Target, a putative 6-pyruvoyl tetrahydrobiopterin synthase from a viral metagenome: MIIGRVFHFDAAHHLPKHPGWCKNLHGHTWKVTVEVSGYINTETRMVMDLKDLKALVKGLLDVYDHQCLNDFMSMPTCEFLTLILHDGLQYLLPSGVKMHSIQVQEGEGGYAREEHC

Starting antibody Fv, with each chain numbered sequentially: VH: DVQLQESGPSLVKPSQTLSLTCSVTGDSVILTLLSWIRKFPGNRLEYMGYVLEYIAPGYNPSLKSRISITRDTSKNQYYLDLNSVTTEDTATYYCANLNRGYWGQGTLVTVSA VL: DIVLTQSPATLSVTPGNSVSLSCRASQSINDDVHWYQQKSHESPRLLIKYSSTRASGIPSRFRGRGRGTRFRLSINSVETEDFGMYFCQQSYDKLYTFGGGTKLEIK

Folding the sequences together gives this model.
């Protein structure tokens, strides 16, 4: 069974090695879609409580909210942010629950997705 | 590429603190999590604990009263301290990122009088 | 703790033959099992993640399968470089545990 939540945070970044506009500092509202998988627990009738998933993901995202991503990584692309969040969440999830997918989107534009598996 | 290397003393006396350093070289941006694992004589592996970026470390309950895992982000170094060691703590100690399959080469620590 | 029991403890094989190594979990752990190879004086090398997915650069002769409590690592046409220790590891629980290992040796 797959469950998921959508999150937003605001952060600036720039891509120093980019040949164009992205070289300059700019900001986005980042959209993060998290999906996890597991069996439905027979007592709670849930894979995990969505409130607990919210707390875990917000705990990671609050580090970056209203910050410049370059303070945390040298080349903060959608791809690298997706990988960092995937690996952190994968470890923090409760027993029997694992990452199914994560998608990180720059505003209403481009996105990166790490999926399954 | 990422490389992990353990360093520290190869011999520690009983009741002392075993202190090891894991140094990370290469593209460290792909390491969000570092773990310590030890291999006893006889090939039994034991997961000791982890430190996660910006979050408190987690420890194997059997070691919780004796273990500390810390990070110095300015040096790309991770530290293992194991207090009050006995001869049963003799093992090869590894630092690793298990999610990505990176392991250090391991360092043998012998605890003896 | 989730106990992983590996069998056999030692497996003797002539190069070119195929083998299967067993890992059994003390409770259902879905497919959250990983397989490592460790040769003498080397660090462990990840072979299979999540029961059946080969890690990058691992030859296709290594195959994993299983779900729940019973897992297997198969090596088709064993090569001389394959001899060494093999461990399973679970990530179902944050307290990761390892199996006791299977030694693959030349017959």
């Amino acid at each position: 069974m797959i469950i998921g939540r959508v999150f937003h945070f605001d952060a600036a970044h720039h891509l120093p090695k980019h040949p164009g506009w992205c070289k300059n500092l700019h900001g986005h509202t980042w959209k993060v879609t998290v999906e996890v998988s597991g069996y439905i627990n027979t007592e709670t009738r849930m894979v995990m409580d969505l409130k607990d998933l919210k707390a875990l993901v917000k705990g990671l995202l609050d580090v970056y909210d209203h910050q410049c991503l370059n303070d945390f990584m040298s080349m903060p692309t959608c791809e690298f942010l997706t990988l960092i969040l995937h690996d952190g969440l994968q470890y923090l999830l409760p027993s029997g629950v694992k990452m199914h997918s994560i998608q990180v989107q720059e505003g209403e534009g481009g996105y990166a997705r790490e999926e399954h598996c | 590429d990422v490389q992990l290397q353990e360093s520290g003393p190869s011999l520690v006396k009983p009741s002392q603190t075993l202190s090891l350093t894991c140094s990370v070289t290469g593209d460290s941006v792909i390491l969000t999590l570092l773990s310590w694992i030890r291999k006893f004589p006889g090939n039994r592996l034991e997961y000791m604990g982890y430190v996660l970026e910006y979050i408190a470390p987690g420890y194997n309950p059997s070691l919780k009263s004796r273990i500390s895992i810390t990070r110095d982000t300015s040096k790309n170094q991770y530290y293992l301290d194991l207090n009050s060691v006995t001869t049963e703590d003799t093992a090869t100690y590894y630092c690793a990122n298990l999610n990505r399959g990176y392991w250090g080469q391991g360092t043998l620590v012998t605890v003896s009088a | 703790d989730i106990v992983l029991t590996q069998s056999p403890a030692t497996l003797s094989v002539t190069p070119g033959n195929s083998v299967s190594l067993s890992c059994r979990a003390s409770q259902s752990i879905n497919d959250d099992v990983h397989w490592y190879q460790q040769k003498s004086h080397e660090s462990p090398r990840l072979l299979i993640k999540y029961s059946s997915t080969r890690a990058s650069g691992i030859p296709s002769r290594f195959r994993g399968r299983g779900r729940g409590t019973r897992f297997r690592l198969s090596i088709n046409s064993v090569e001389t470089e394959d001899f060494g220790m093999y461990f399973c590891q679970q990530s179902y629980d944050k307290l990761y545990t390892f199996g006791g290992g299977t030694k693959l040796e030349i017959k």

The site spanned a helical surface of the target, including Ile84, Asp87 and Tyr91, and a neighbouring loop around Ser95 and Gly96 that led to strand residue Lys98. The heavy chain lay mainly against the helices, and the light chain against the loop and lysine. All structures and binding effects here were predicted by models, not found by experiment.

Round 1 changed heavy tyrosine 54 to lysine and heavy arginine 100 to glutamate, both in CDRs. The tyrosine had rested against target Val63 and Phe72, and the arginine had formed a salt bridge with target Asp87. The variant was predicted to bind less tightly than the starting baseline. No reliable pose emerged, but charge beside a nonpolar patch and acid facing acid were both plausible liabilities.

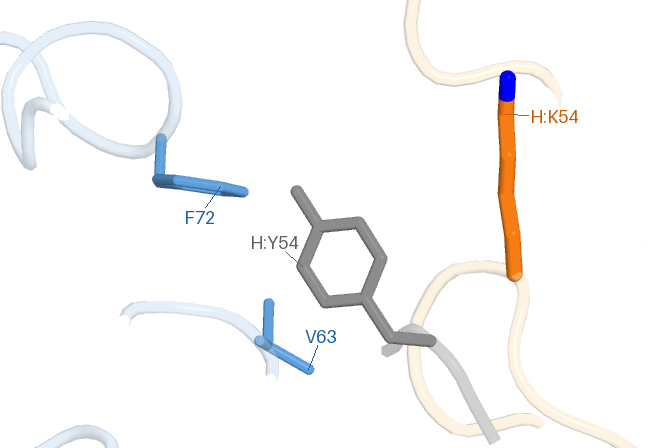
Heavy tyrosine 54 to lysine, overlaid on the earlier pose near target Val63 and Phe72, with the old side chain gray, the new one orange and target residues blue. Throughout, dashed lines are the polar contacts of just the one model drawn; the text counts only contacts that most of the models share.

Round 2 changed heavy asparagine 99 to threonine and light aspartate 93 to leucine. The asparagine had grazed target Asp87, while the aspartate had hydrogen-bonded to target Ser95. Binding was expected to decrease. The complex was uncertain, though leucine's side chain could not have kept that hydrogen bond.

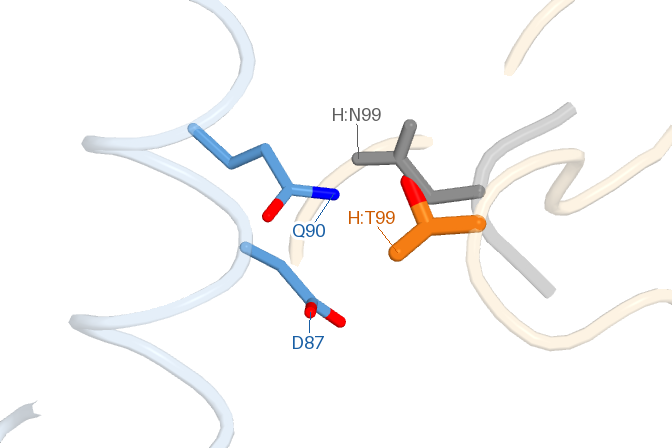
Heavy asparagine 99 to threonine, with target Asp87 and Gln90.

Round 3 changed heavy threonine 32, which lay against target Ile84 from CDR-H1, to histidine, and heavy arginine 100, the partner of target Asp87, to valine. The pair loosened the modelled grip, and the antibody could not be placed confidently. Valine could form no salt bridge, and histidine may have fitted poorly.

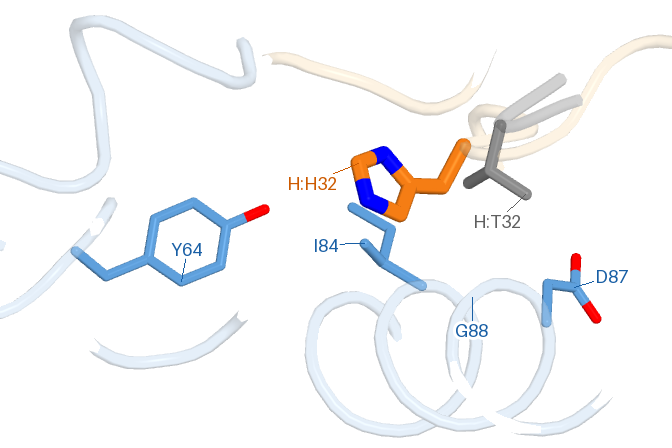
Heavy threonine 32 to histidine, near target Ile84, Asp87 and Gly88.

Round 4 changed light tyrosine 50 to methionine and light tyrosine 92 to serine. The former had hydrogen-bonded to target Gln90; the latter had covered target Ser95 and Gly96, with a backbone-to-backbone hydrogen bond to the glycine. Predicted affinity weakened. Without a dependable pose, the lost hydroxyl at 50 and lost ring at 92 remained only suspects.

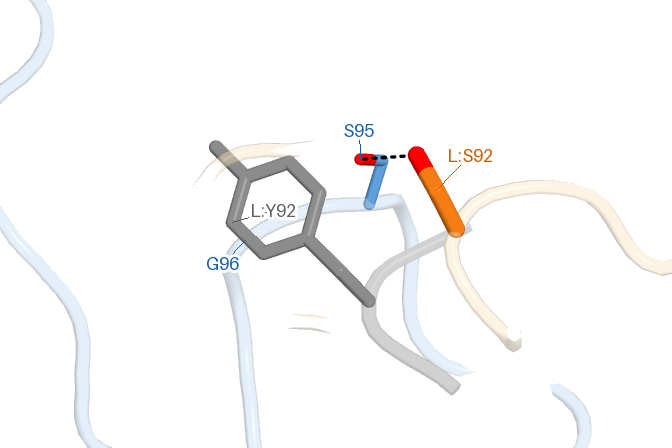
Light tyrosine 92 to serine, with target Ser95 and Gly96.

Round 5 changed heavy threonine 32 to serine and heavy arginine 100 to lysine, at the contacts with target Ile84 and Asp87 respectively. The computed verdict was impairment, with no settled pose. Serine lacked threonine's methyl group, and lysine kept the charge but not arginine's branched hydrogen-bonding tip; either could have mattered.

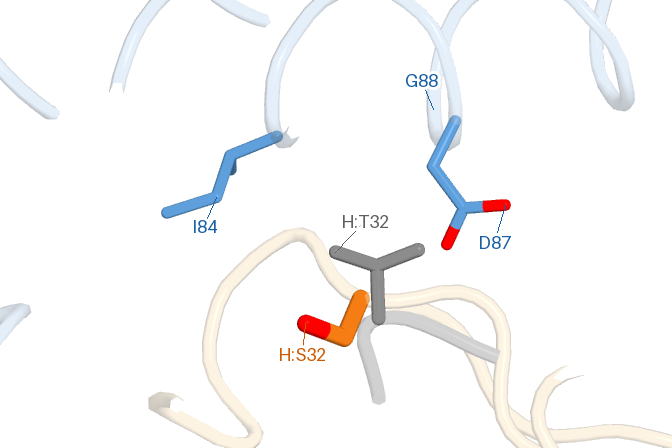
Heavy threonine 32 to serine, near target Ile84, Asp87 and Gly88.

Round 6 changed only heavy arginine 100, salt-bridged to target Asp87, to aspartate. The model rated this inferior to the baseline. Although the pose was unresolved, the lone substitution suggested that the arginine mattered, probably because it complemented an acid that aspartate would repel.

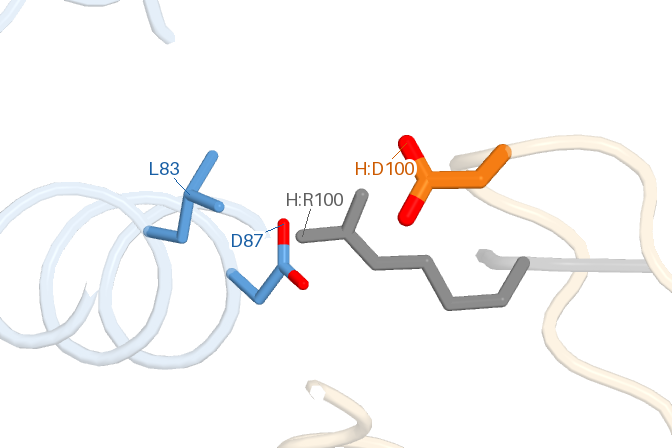
Heavy arginine 100 to aspartate, with target Leu83 and Asp87.

Round 7 changed heavy asparagine 99 to threonine and light asparagine 30 to aspartate. These had only brushed target Asp87 and Gly96, respectively. Looser binding was predicted, and no trustworthy pose resulted. Such marginal contacts did not explain the loss.

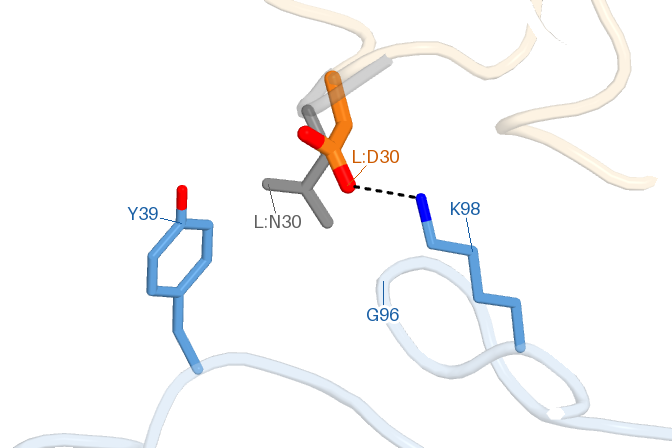
Light asparagine 30 to aspartate, near target Tyr39, Gly96 and Lys98.

Round 8 changed light aspartate 32, a CDR-L1 residue salt-bridged to target Lys98, to phenylalanine. Binding was expected to increase, and the variant became the baseline. The ring lay across target Gly96, Val97 and Lys98, and light Tyr50 also came to rest against the lysine. Exposed salt bridges often contribute little because water competes for both charges, so covering the loop and the lysine's hydrocarbon stem was probably worth more.

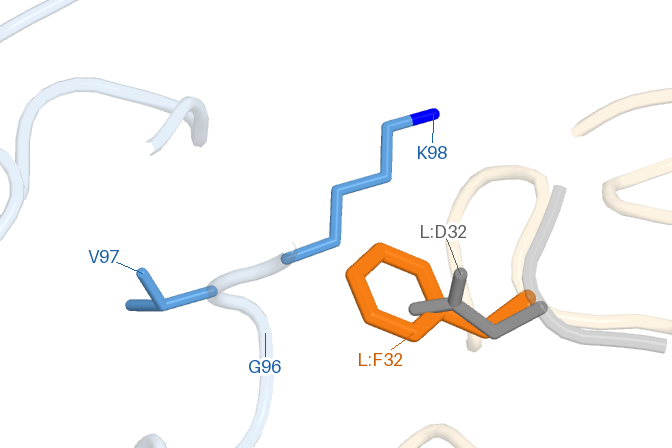
Light aspartate 32 to phenylalanine, with target Gly96, Val97 and Lys98.

Round 9 changed heavy arginine 100 to lysine and light tyrosine 92 to glutamate. In this baseline, the arginine bridged target Asp87 and Glu114 and hydrogen-bonded to target His86 and the Leu83 backbone. The tyrosine lay over target Ser95 and Gly96, hydrogen-bonding to both through its backbone. The modelled grip loosened greatly, and no credible pose remained. Lysine probably could not span that polar network, while glutamate offered no ring to cover the loop.

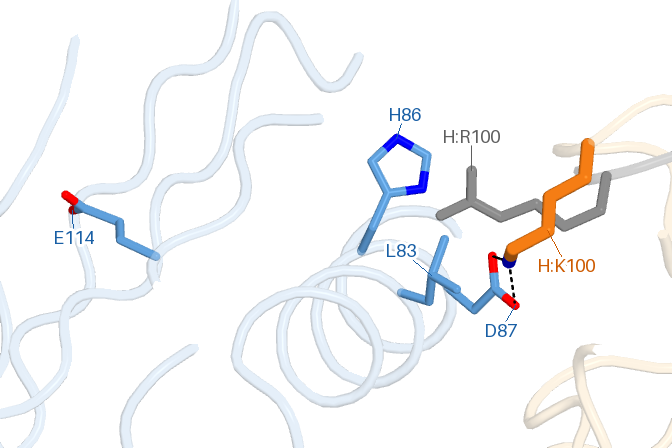
Heavy arginine 100 to lysine, with target Leu83, His86, Asp87 and Glu114.

Round 10 changed heavy aspartate 27 to tyrosine and heavy isoleucine 30 to arginine. The aspartate had skimmed target Phe80, and the isoleucine had no consistent contact. Predicted affinity fell. The new pose was doubtful, and the contacts offered no explanation.

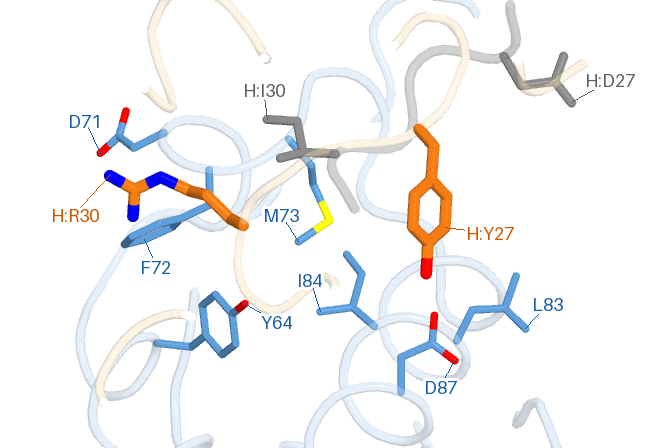
Heavy aspartate 27 to tyrosine and isoleucine 30 to arginine, overlaid on the earlier pose near target Phe72, Met73 and Ile84.

Round 11 changed heavy leucine 33 to serine and heavy asparagine 99 to leucine. Leucine 33 had by then pressed against target Asp87, while the asparagine had only glancing contact with target Asp87 and Gln90. The computed verdict was improvement, and both substitutions entered the baseline. Heavy Leu99 packed against target Asp87, Gln90 and Tyr91, heavy Ser33 made only light contact, and heavy Ser35 gained a hydrogen bond to target Tyr91. Moving bulk from 33 to 99 may have seated the helix better, though neither substitution was tested alone.

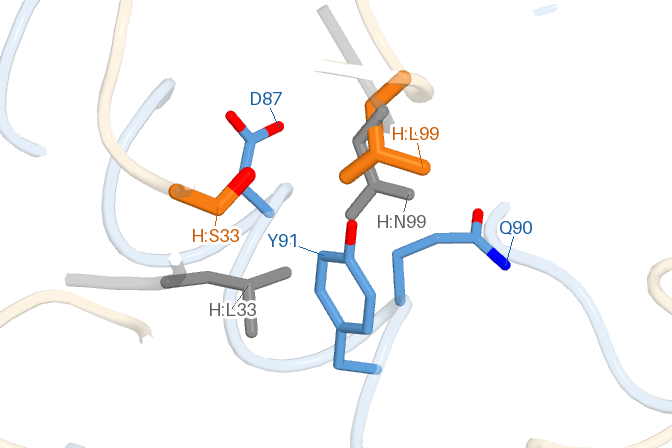
Heavy leucine 33 to serine and asparagine 99 to leucine, with target Asp87, Gln90 and Tyr91.

Round 12 changed heavy threonine 32 to proline and heavy glutamate 53 to tyrosine. The threonine had contacted target Phe80, Leu83 and Ile84 and hydrogen-bonded to target Asp87; the glutamate had scarcely reached target Phe72. The model rated the pair superior, so both were kept. Proline retained packing against target Leu83, Ile84 and Asp87, and tyrosine covered target Phe80 and Ile84. Heavy Ser33 now hydrogen-bonded to target Asp87 through backbone and side chain, although light Lys94 left target Leu92. Better nonpolar coverage and a stiffer CDR-H1 could each have helped.

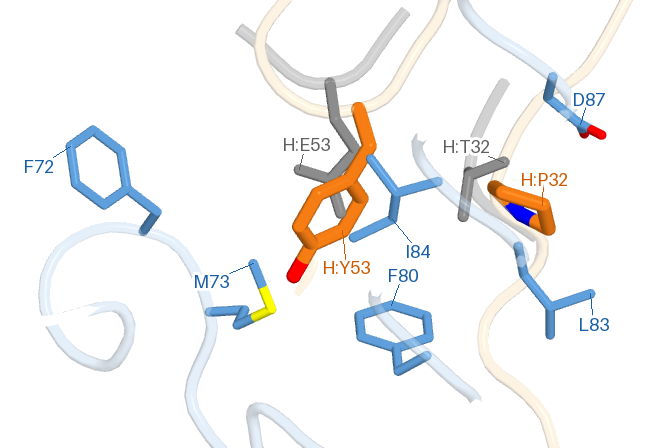
Heavy threonine 32 to proline and glutamate 53 to tyrosine, near target Phe80, Leu83, Ile84 and Asp87.

Round 13 changed heavy tyrosine 54 to leucine and heavy isoleucine 55 to glycine. The tyrosine had lain against target Phe72 and hydrogen-bonded to its backbone, and the isoleucine had touched target Leu60. Tighter binding was predicted, making this the baseline. Leucine nestled against target Tyr64 and Phe72, while glycine made no lasting contact. Heavy Asn97 and Arg100 gained hydrogen bonds to target Asp87 and His86, respectively, and light Lys94 met target Leu93. A slimmer, more flexible CDR-H2 perhaps let the whole interface settle.

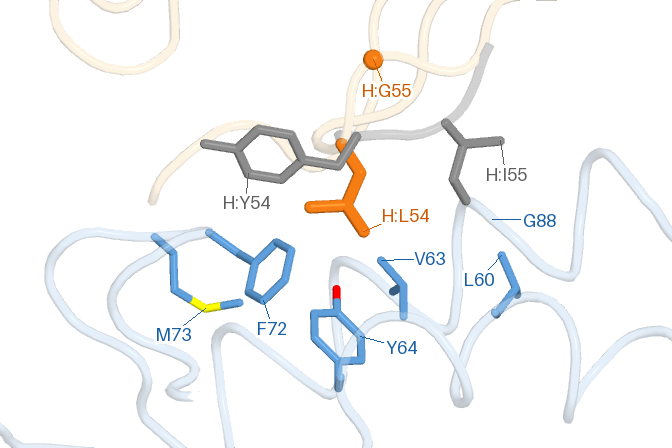
Heavy tyrosine 54 to leucine and isoleucine 55 to glycine, near target Leu60, Tyr64 and Phe72.

Round 14 changed heavy serine 35 to proline and heavy tyrosine 50 to phenylalanine. The serine had hydrogen-bonded to target Tyr91, and the tyrosine had packed against it. Binding was expected to drop sharply. Both new residues touched target Tyr91, but the hydrogen bond was gone, and heavy Ser33 abandoned target Asp87 for Tyr91. Proline may have distorted the backbone supporting CDR-H1, although the missing tyrosine hydroxyl could also have contributed.

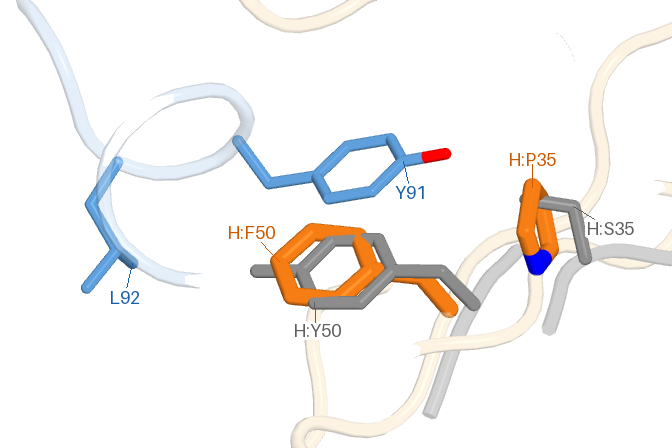
Heavy serine 35 to proline and tyrosine 50 to phenylalanine, with target Tyr91 and Leu92.

Round 15 returned heavy serine 33 to leucine and heavy leucine 54 to tyrosine. The serine had hydrogen-bonded to target Asp87, and the leucine had contacted target Tyr64 and Phe72. The modelled grip became much looser. The replacements met target Tyr91 and Leu60 instead, and heavy Tyr53 engaged target Phe72. Heavy Ser35 lost its bond to target Tyr91, and heavy Leu52 left target Gly88 and Tyr91. The added bulk seemingly displaced the heavy chain from the helix.

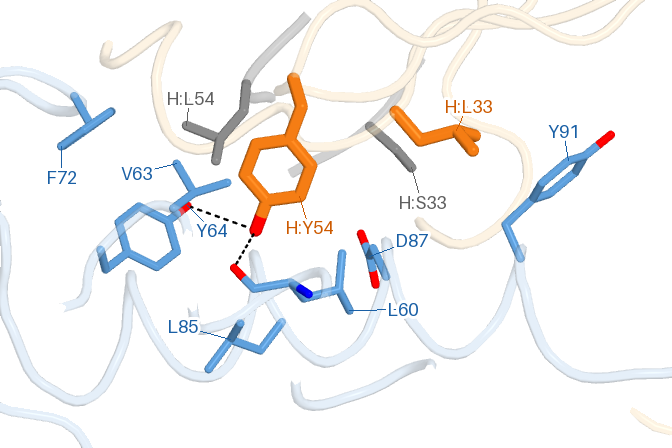
Heavy serine 33 to leucine and leucine 54 to tyrosine, near target Leu60, Tyr64, Phe72, Asp87 and Tyr91.

The best design, from round 13, had a confidently modelled interface and was predicted to bind far better than the start: VH: DVQLQESGPSLVKPSQTLSLTCSVTGDSVILPSLSWIRKFPGNRLEYMGYVLYLGAPGYNPSLKSRISITRDTSKNQYYLDLNSVTTEDTATYYCANLLRGYWGQGTLVTVSA VL: DIVLTQSPATLSVTPGNSVSLSCRASQSINDFVHWYQQKSHESPRLLIKYSSTRASGIPSRFRGRGRGTRFRLSINSVETEDFGMYFCQQSYDKLYTFGGGTKLEIK

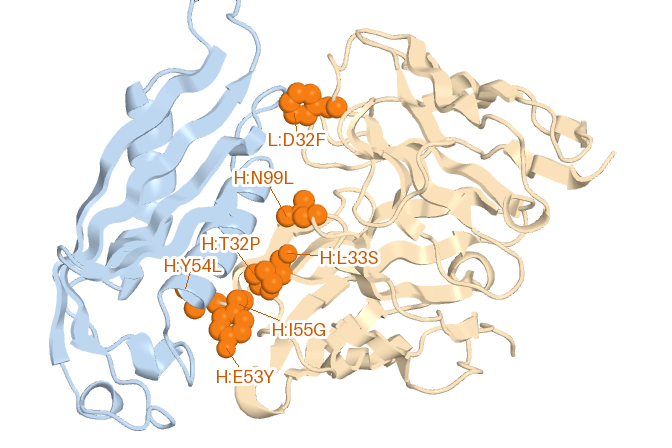
The final complex, with the target pale blue, the binder pale orange and side chains differing from the start as orange spheres.

The predictions favored polar partners around target Asp87: heavy Ser33, Asn97 and Arg100, the last also reaching target His86 and Glu114. Around target Tyr91, they favored a hydrogen bond from heavy Ser35 and packing from heavy Tyr50, Leu52 and Leu99 and light Tyr96. The target's nonpolar helical surface suited heavy Pro32 and Tyr53 against Ile84, and heavy Leu54, followed by glycine, against Tyr64 and Phe72. The target stretch from Ser95 to Lys98 suited aromatic rings at light 32, 50 and 92.

The predictions disfavored an acid at heavy 100, and no variant lacking that arginine improved. They also argued against removing light Tyr92's ring, restoring bulk at heavy 33 and 54, and combining heavy Pro35 with Phe50, though these cautions all came from paired substitutions.